# Shaping a nanobody against a LysR family regulator

The target is a LysR family transcriptional regulator from Marinilabiliales, possibly just one domain of the protein. The site is a helical surface mixing charged and hydrophobic side chains, and the binder is a nanobody with three variable loops, CDR1 to CDR3.

Target sequence: MTEVELHIHVNKDGKLLVTPERIHLLRLIEETGSLLTASKQVGVSYNKAWKMIDAMNSISSSPVVSKQRGGSGGGGAVVTDFGRLILDEYAVMEKVVSQFTQKFNAEINM

Starting nanobody: QVQLQESGGGLVQAGGSLRLSCAASGNTFSINAMGWYRQAPGKEREFVAAISLRGIIAYADSVKGRFTISRDNAKNTVYLQMNSLKPEDTAVYYCASDGDKYWGQGTQVTVSS

The two are predicted to dock like this:
Amino acid sequence: MTEVELHIHVNKDGKLLVTPERIHLLRLIEETGSLLTASKQVGVSYNKAWKMIDAMNSISSSPVVSKQRGGSGGGGAVVTDFGRLILDEYAVMEKVVSQFTQKFNAEINM
Amino acid sequence: QVQLQESGGGLVQAGGSLRLSCAASGNTFSINAMGWYRQAPGKEREFVAAISLRGIIAYADSVKGRFTISRDNAKNTVYLQMNSLKPEDTAVYYCASDGDKYWGQGTQVTVSS
């Protein structure tokens, strides 16, 4: 069966803020409590995962992820309340997009 | 850690109205979108409506203009107002939250012709 797949990217002030990969990383940080585990499941290096977080934080109006440190328990990352708002809104956008693609899937035969 | 309880289902004549409620409890009220799904006998569960914390809303095409989703954050409750009901709306309606991670037990809606 041929299926249409749409991907949502969100820009703020002309800069790329949210992508499916970045959303996937945020969801996994929230689920696992571990940036290292989340980076492995997304399929990126730990350093790249931090660069993705830094990029989002620099572009967004409030931090999306905050760093947890203590010098000993390992560097942690916590999705902020604002990060959760972004996740909420992206999830609703995904529902809208899915309804649109369902219309096209019935018509497309490739 | 999030628990969802649906209520408000029942039997109603075609053309009638029904209002479903979903009360959330636990340590946190939904930080993610909350929504409604339904499952008719012999069919897959399908999306009905979703609402984000800040009020961004999505509807399935089959219910647009007839159903209205809303939320009351003070009561940790999401609602589904269902107007102009049709027999094909007959299903068990489920509340979902936190990226569809948590689900209620469902409430039966039966629309007779």

Residues are numbered sequentially along each chain, not by an antibody scheme. Every structure and binding outcome here is a computer prediction, not a measurement. Each design makes its swaps in the working design, the best nanobody so far, and is compared with it.

## Around the target's Val92 and Lys95

What does Ala58Glu do in CDR2? The alanine only grazes the target's Val92, Lys95 and Val96. The modelled interface deteriorates sharply. No reliable pose emerges, so any explanation is tentative, but a longer, charged side chain may fit poorly beside two valines.

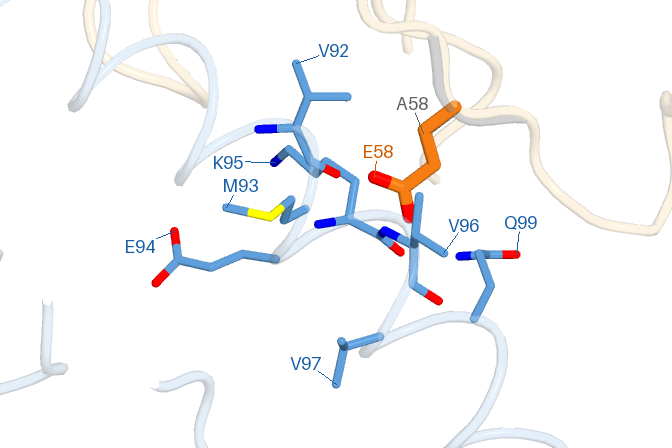
Ala58Glu overlaid on the earlier pose near target Val92, Lys95 and Val96, with the old side chain gray, the new one orange and target residues blue. Only one of the repeated predictions is pictured each time, with dashes for its possible hydrogen bonds; the discussion ignores those that don't recur across predictions.

How does Asp100Gln fare in CDR3, where the aspartate forms a salt bridge with target Lys95? It scores far below the working design and has no dependable pose. Glutamine can hydrogen-bond but carries no charge, which suggests the charge pairing matters.

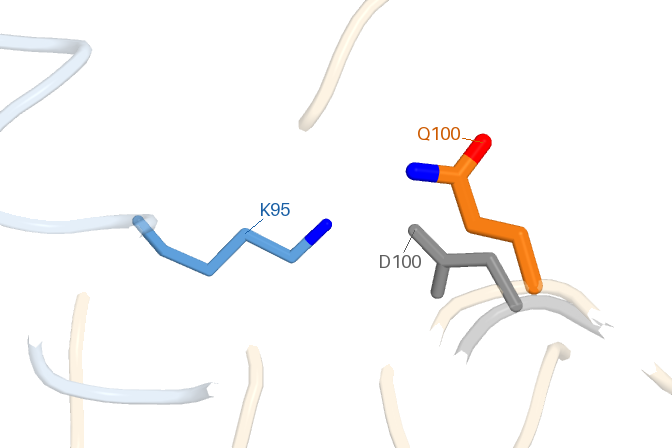
Asp100Gln overlaid on the earlier pose beside target Lys95.

## CDR2 along the helix

What happens with Ile56Leu? This CDR2 isoleucine rests against the target's Glu89 and Val92. The modelled interface improves, and the swap joins the working design. Leucine touches the same two residues, so the contacts don't explain the gain. Branching farther from the backbone may simply fit better.

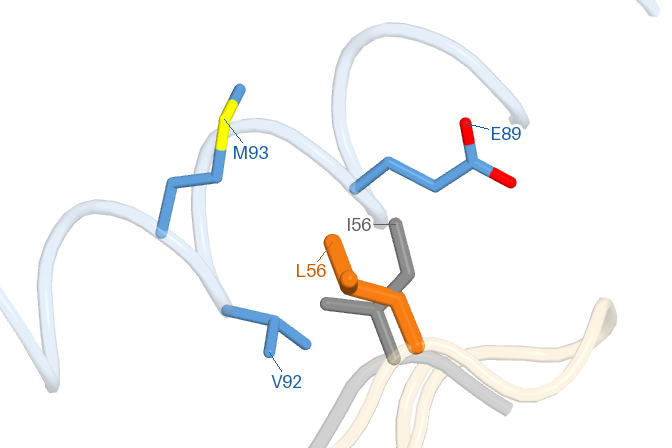
Ile56Leu with target Glu89, Val92 and Met93.

And Leu53Arg, replacing a CDR2 leucine that lies against target Leu85? The swap is predicted to be beneficial and is carried forward. Arginine keeps the Leu85 contact and adds a salt bridge to target Asp81 and a backbone hydrogen bond to Asp88. It probably suits this spot because its long stem can cover a hydrophobic residue while its positive tip reaches an acid.

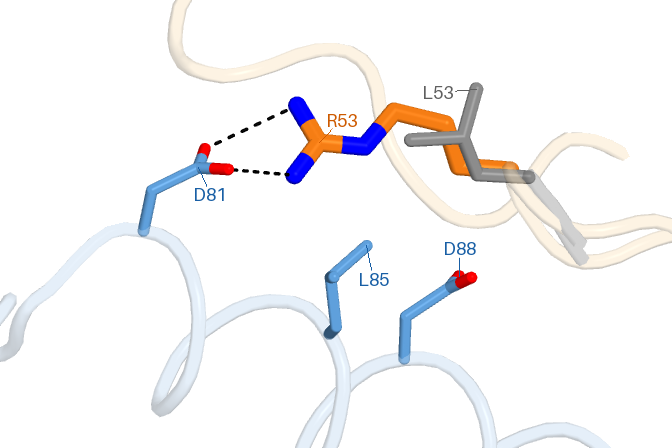
Leu53Arg with target Asp81, Leu85 and Asp88.

## The loops around the target's Asp88

What about Asp98Asn, at a CDR3 position with no lasting target contact? This design scores below the working one. The asparagine brushes target Arg84 and Asp88, and binder Asn32 gains contacts with Leu85 and Asp88. However, the binder loses Ala33's hydrogen bond and Ser52's packing with Asp88, along with Arg53's bridge to Asp81. The cost seems to come indirectly, from rearranged neighbouring loops.

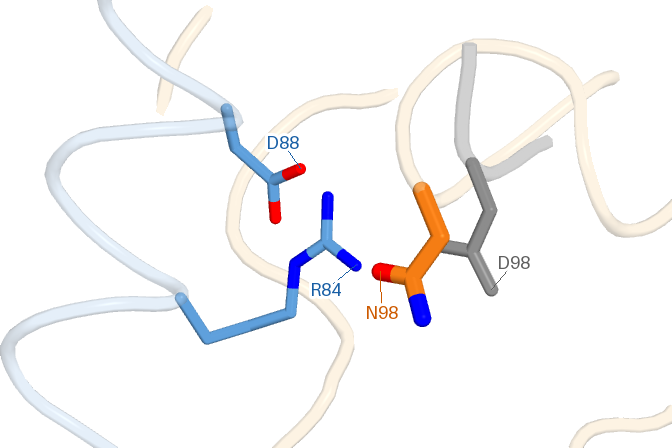
Asp98Asn with target Arg84 and Asp88.

Where does Ala33Glu lead? This CDR1 alanine hydrogen-bonds through its backbone to target Asp88. The swap is predicted to be deleterious. Glutamate keeps that bond, lies against target Val92 and forms a salt bridge with Lys95, but binder Tyr59 and Asp61 lose their backbone hydrogen bonds to target Gln99. The larger side chain may shift the nanobody enough to outweigh the new bridge.

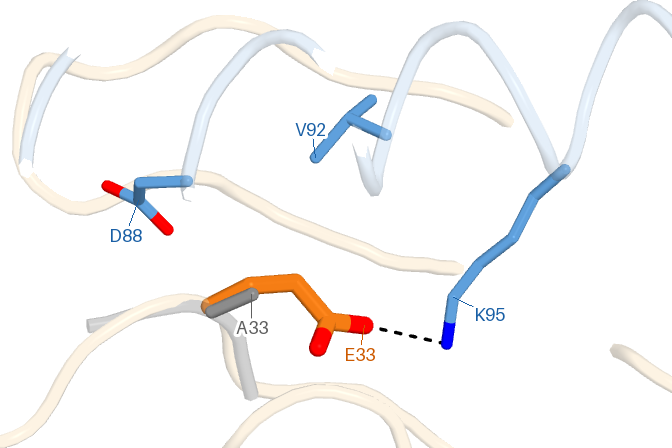
Ala33Glu with target Asp88, Val92 and Lys95.

What comes of Asn32Gly next door, where the asparagine only skims target Asp88? The modelled interface improves, and glycine enters the working design. Its own contact is just as faint, but binder Arg53 trades its backbone hydrogen bond with Asp88 for a salt bridge, while binder Asp61 loses its bond to target Gln99. Removing the side chain plausibly frees room or flexibility for the arginine.

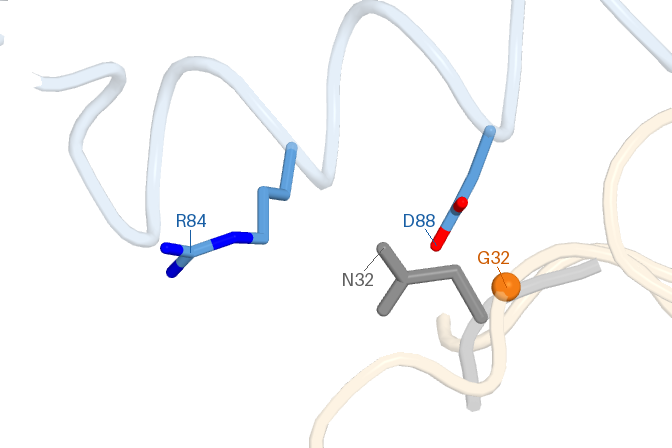
Asn32Gly with target Arg84 and Asp88.

## CDR2 from the target's Leu85 to Val92

How does the interface respond to Arg54Asn? This CDR2 arginine leans on target Leu85 and forms a salt bridge with Glu89. The design scores far below the working one. Asparagine retains Leu85, and binder Asp61 regains its bond to target Gln99, but the bridge disappears. A short, neutral side chain apparently cannot replace that charge pair.

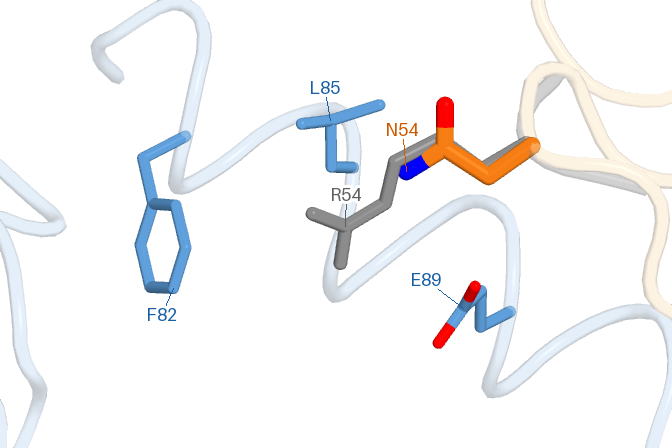
Arg54Asn with target Phe82, Leu85 and Glu89.

What does Leu56Tyr make of the leucine's place against target Glu89 and Val92? The modelled interface deteriorates. Tyrosine keeps Glu89 but loses Val92, and binder Arg53 reverts from a salt bridge to a backbone hydrogen bond with target Asp88. The rigid ring probably nestles against the valine less well than leucine does.

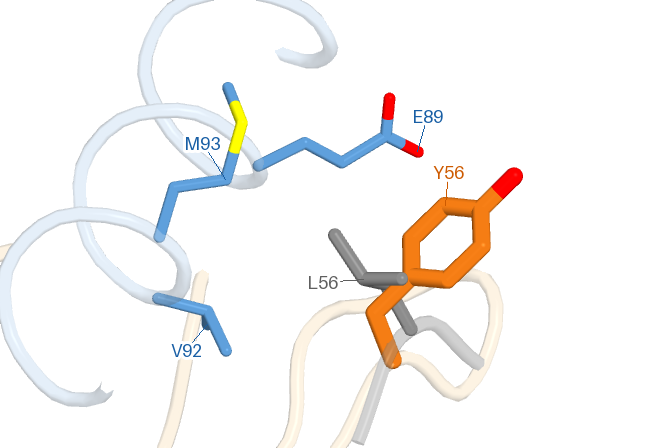
Leu56Tyr with target Glu89, Val92 and Met93.

And Arg54Ile, at the arginine that spans target Leu85 and Glu89? It is predicted to be strongly deleterious. Isoleucine leaves Leu85 and meets Glu89 through packing and a backbone hydrogen bond, while binder Ser52 and Arg53 also gain hydrogen bonds to Glu89. Gone are the Glu89 salt bridge, Arg53's bridge to target Asp88 and the bond from framework Tyr37 to target Lys95. The new bonds seem a poor exchange.

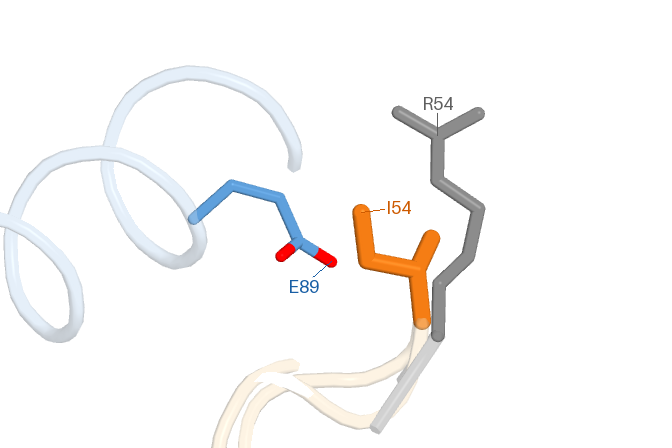
Arg54Ile beside target Glu89, with the old binder laid onto the new pose.

What follows from Ser52Asp? This CDR2 serine nestles against the target's Asp88 and Glu89. The design scores far below the working one, and its placement on the target is uncertain. A negative charge between two acids would be expected to repel both.

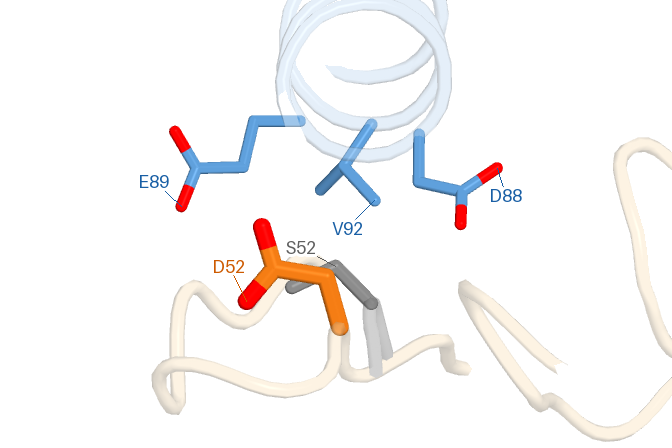
Ser52Asp with target Asp88, Glu89 and Val92.

How about Ser52Phe, in that same spot against target Asp88 and Glu89? The modelled interface deteriorates severely, again without a trustworthy pose. Phenylalanine is uncharged, so crowding is the likelier problem. Together, the two swaps suggest a tight space suited to a small, neutral residue.

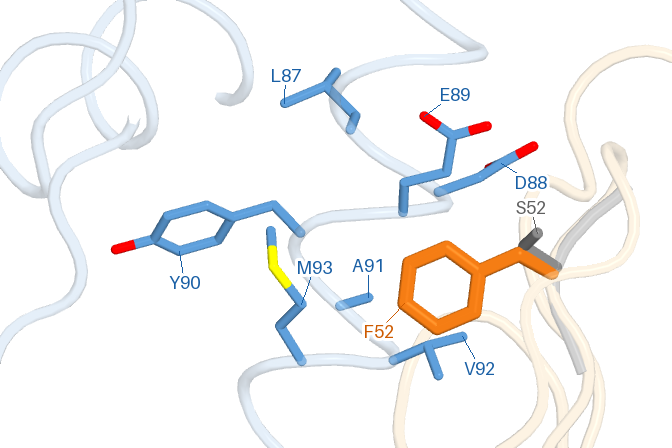
Ser52Phe overlaid on the earlier pose near target Asp88, Glu89 and Val92.

What do Arg53Thr + Leu56Tyr do together? The arginine covers target Leu85 and pairs with Asp88, while the leucine contacts Glu89 and Val92. The combination is predicted to be highly deleterious. Threonine keeps Leu85 and hydrogen-bonds to Asp88 without a salt bridge, and tyrosine only grazes Glu89 and Val92. The drop exceeds that of Leu56Tyr alone, so losing the arginine probably adds to it, though threonine is not tested by itself.

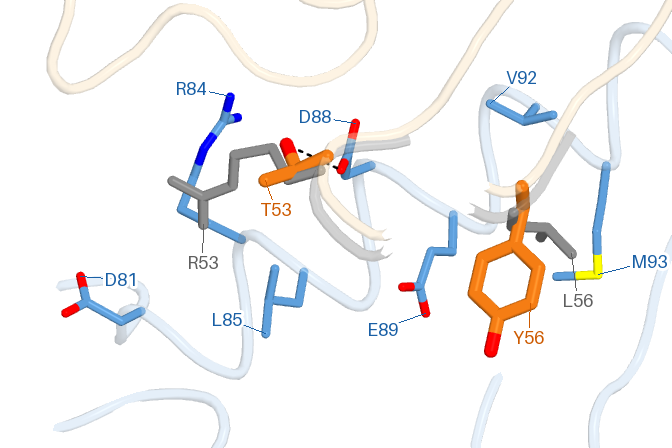
Arg53Thr + Leu56Tyr with target Leu85, Asp88, Glu89 and Val92.

Where does Arg54His land, given the arginine's contacts with target Leu85 and Glu89? Far below the working design is where it scores. Histidine holds Leu85 but forms no bridge to Glu89, and binder Arg53 loses its bridge to target Asp88. Shorter and mostly uncharged at neutral pH, histidine likely shares the weakness of asparagine and isoleucine here: no positive charge reaches the glutamate.

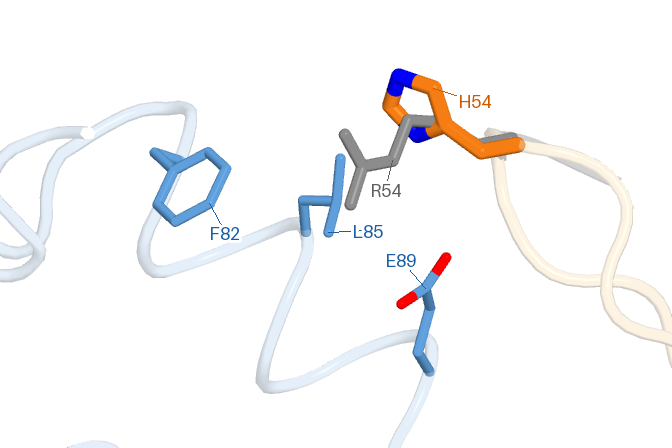
Arg54His with target Phe82, Leu85 and Glu89.

What is the effect of Arg53Asn, where the arginine lies on target Leu85 and pairs with Asp88? The modelled interface deteriorates. Asparagine keeps only Leu85. Near target Gln99, binder Asp61 regains its hydrogen bond and framework Phe47 loses contact. Since arginine also outscores leucine here, its charge and reach are probably what count.

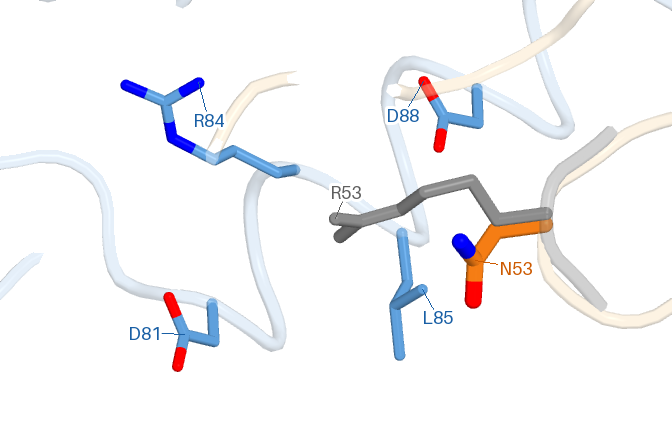
Arg53Asn with target Asp81, Arg84, Leu85 and Asp88.

## CDR1 and CDR3 at the rim

What happens with Ser30Arg + Gly99Asn? Neither the CDR1 serine nor the CDR3 glycine has a persistent target contact. The pair scores above the working design and is kept. Binder Arg30 forms a salt bridge with target Glu30, though it also sits near the like-charged Arg84. Binder Asn99 lightly touches target Arg27, Ala91 and Glu94. The bridge is a plausible contributor, but neither swap can be credited alone.

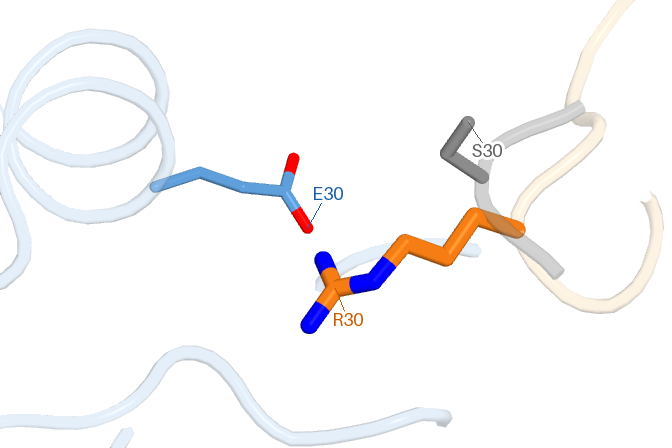
Ser30Arg beside target Glu30.

## The whole interface

The best design overall carries Ser30Arg + Asn32Gly + Leu53Arg + Ile56Leu + Gly99Asn. It scores far above the starting nanobody, and its interface is predicted with confidence.

Final nanobody: QVQLQESGGGLVQAGGSLRLSCAASGNTFRIGAMGWYRQAPGKEREFVAAISRRGLIAYADSVKGRFTISRDNAKNTVYLQMNSLKPEDTAVYYCASDNDKYWGQGTQVTVSS

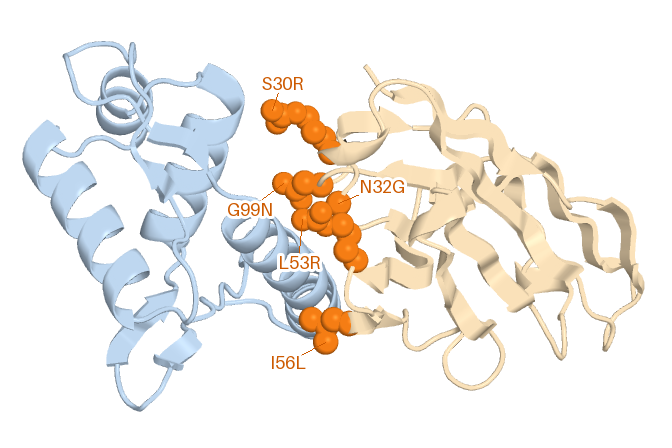
The final complex, with the target pale blue, the binder pale orange and side chains that differ from the start shown as orange spheres.

What does this target want? The predictions favor long, positive side chains on CDR2 that cover the target's Leu85 and reach its acids: binder Arg53 for Asp81 and Asp88, and Arg54 for Glu89. Farther along, they favor a negative charge at binder position 100 opposite target Lys95, which framework Tyr37 and Phe47 also contact.

Among the residues tried, the modelled interface does best with leucine at binder position 56 against target Val92, and with small residues elsewhere: Gly32, Ala33, Ser52 and Ala58. The binder's Arg30 and Asn99 are favored as a pair.

The predictions argue against neutralizing binder Arg53, Arg54, Asp100 or even Asp98, which has no steady target contact. They also disfavor acids at binder positions 33, 52 and 58, and aromatic rings at 52 and 56.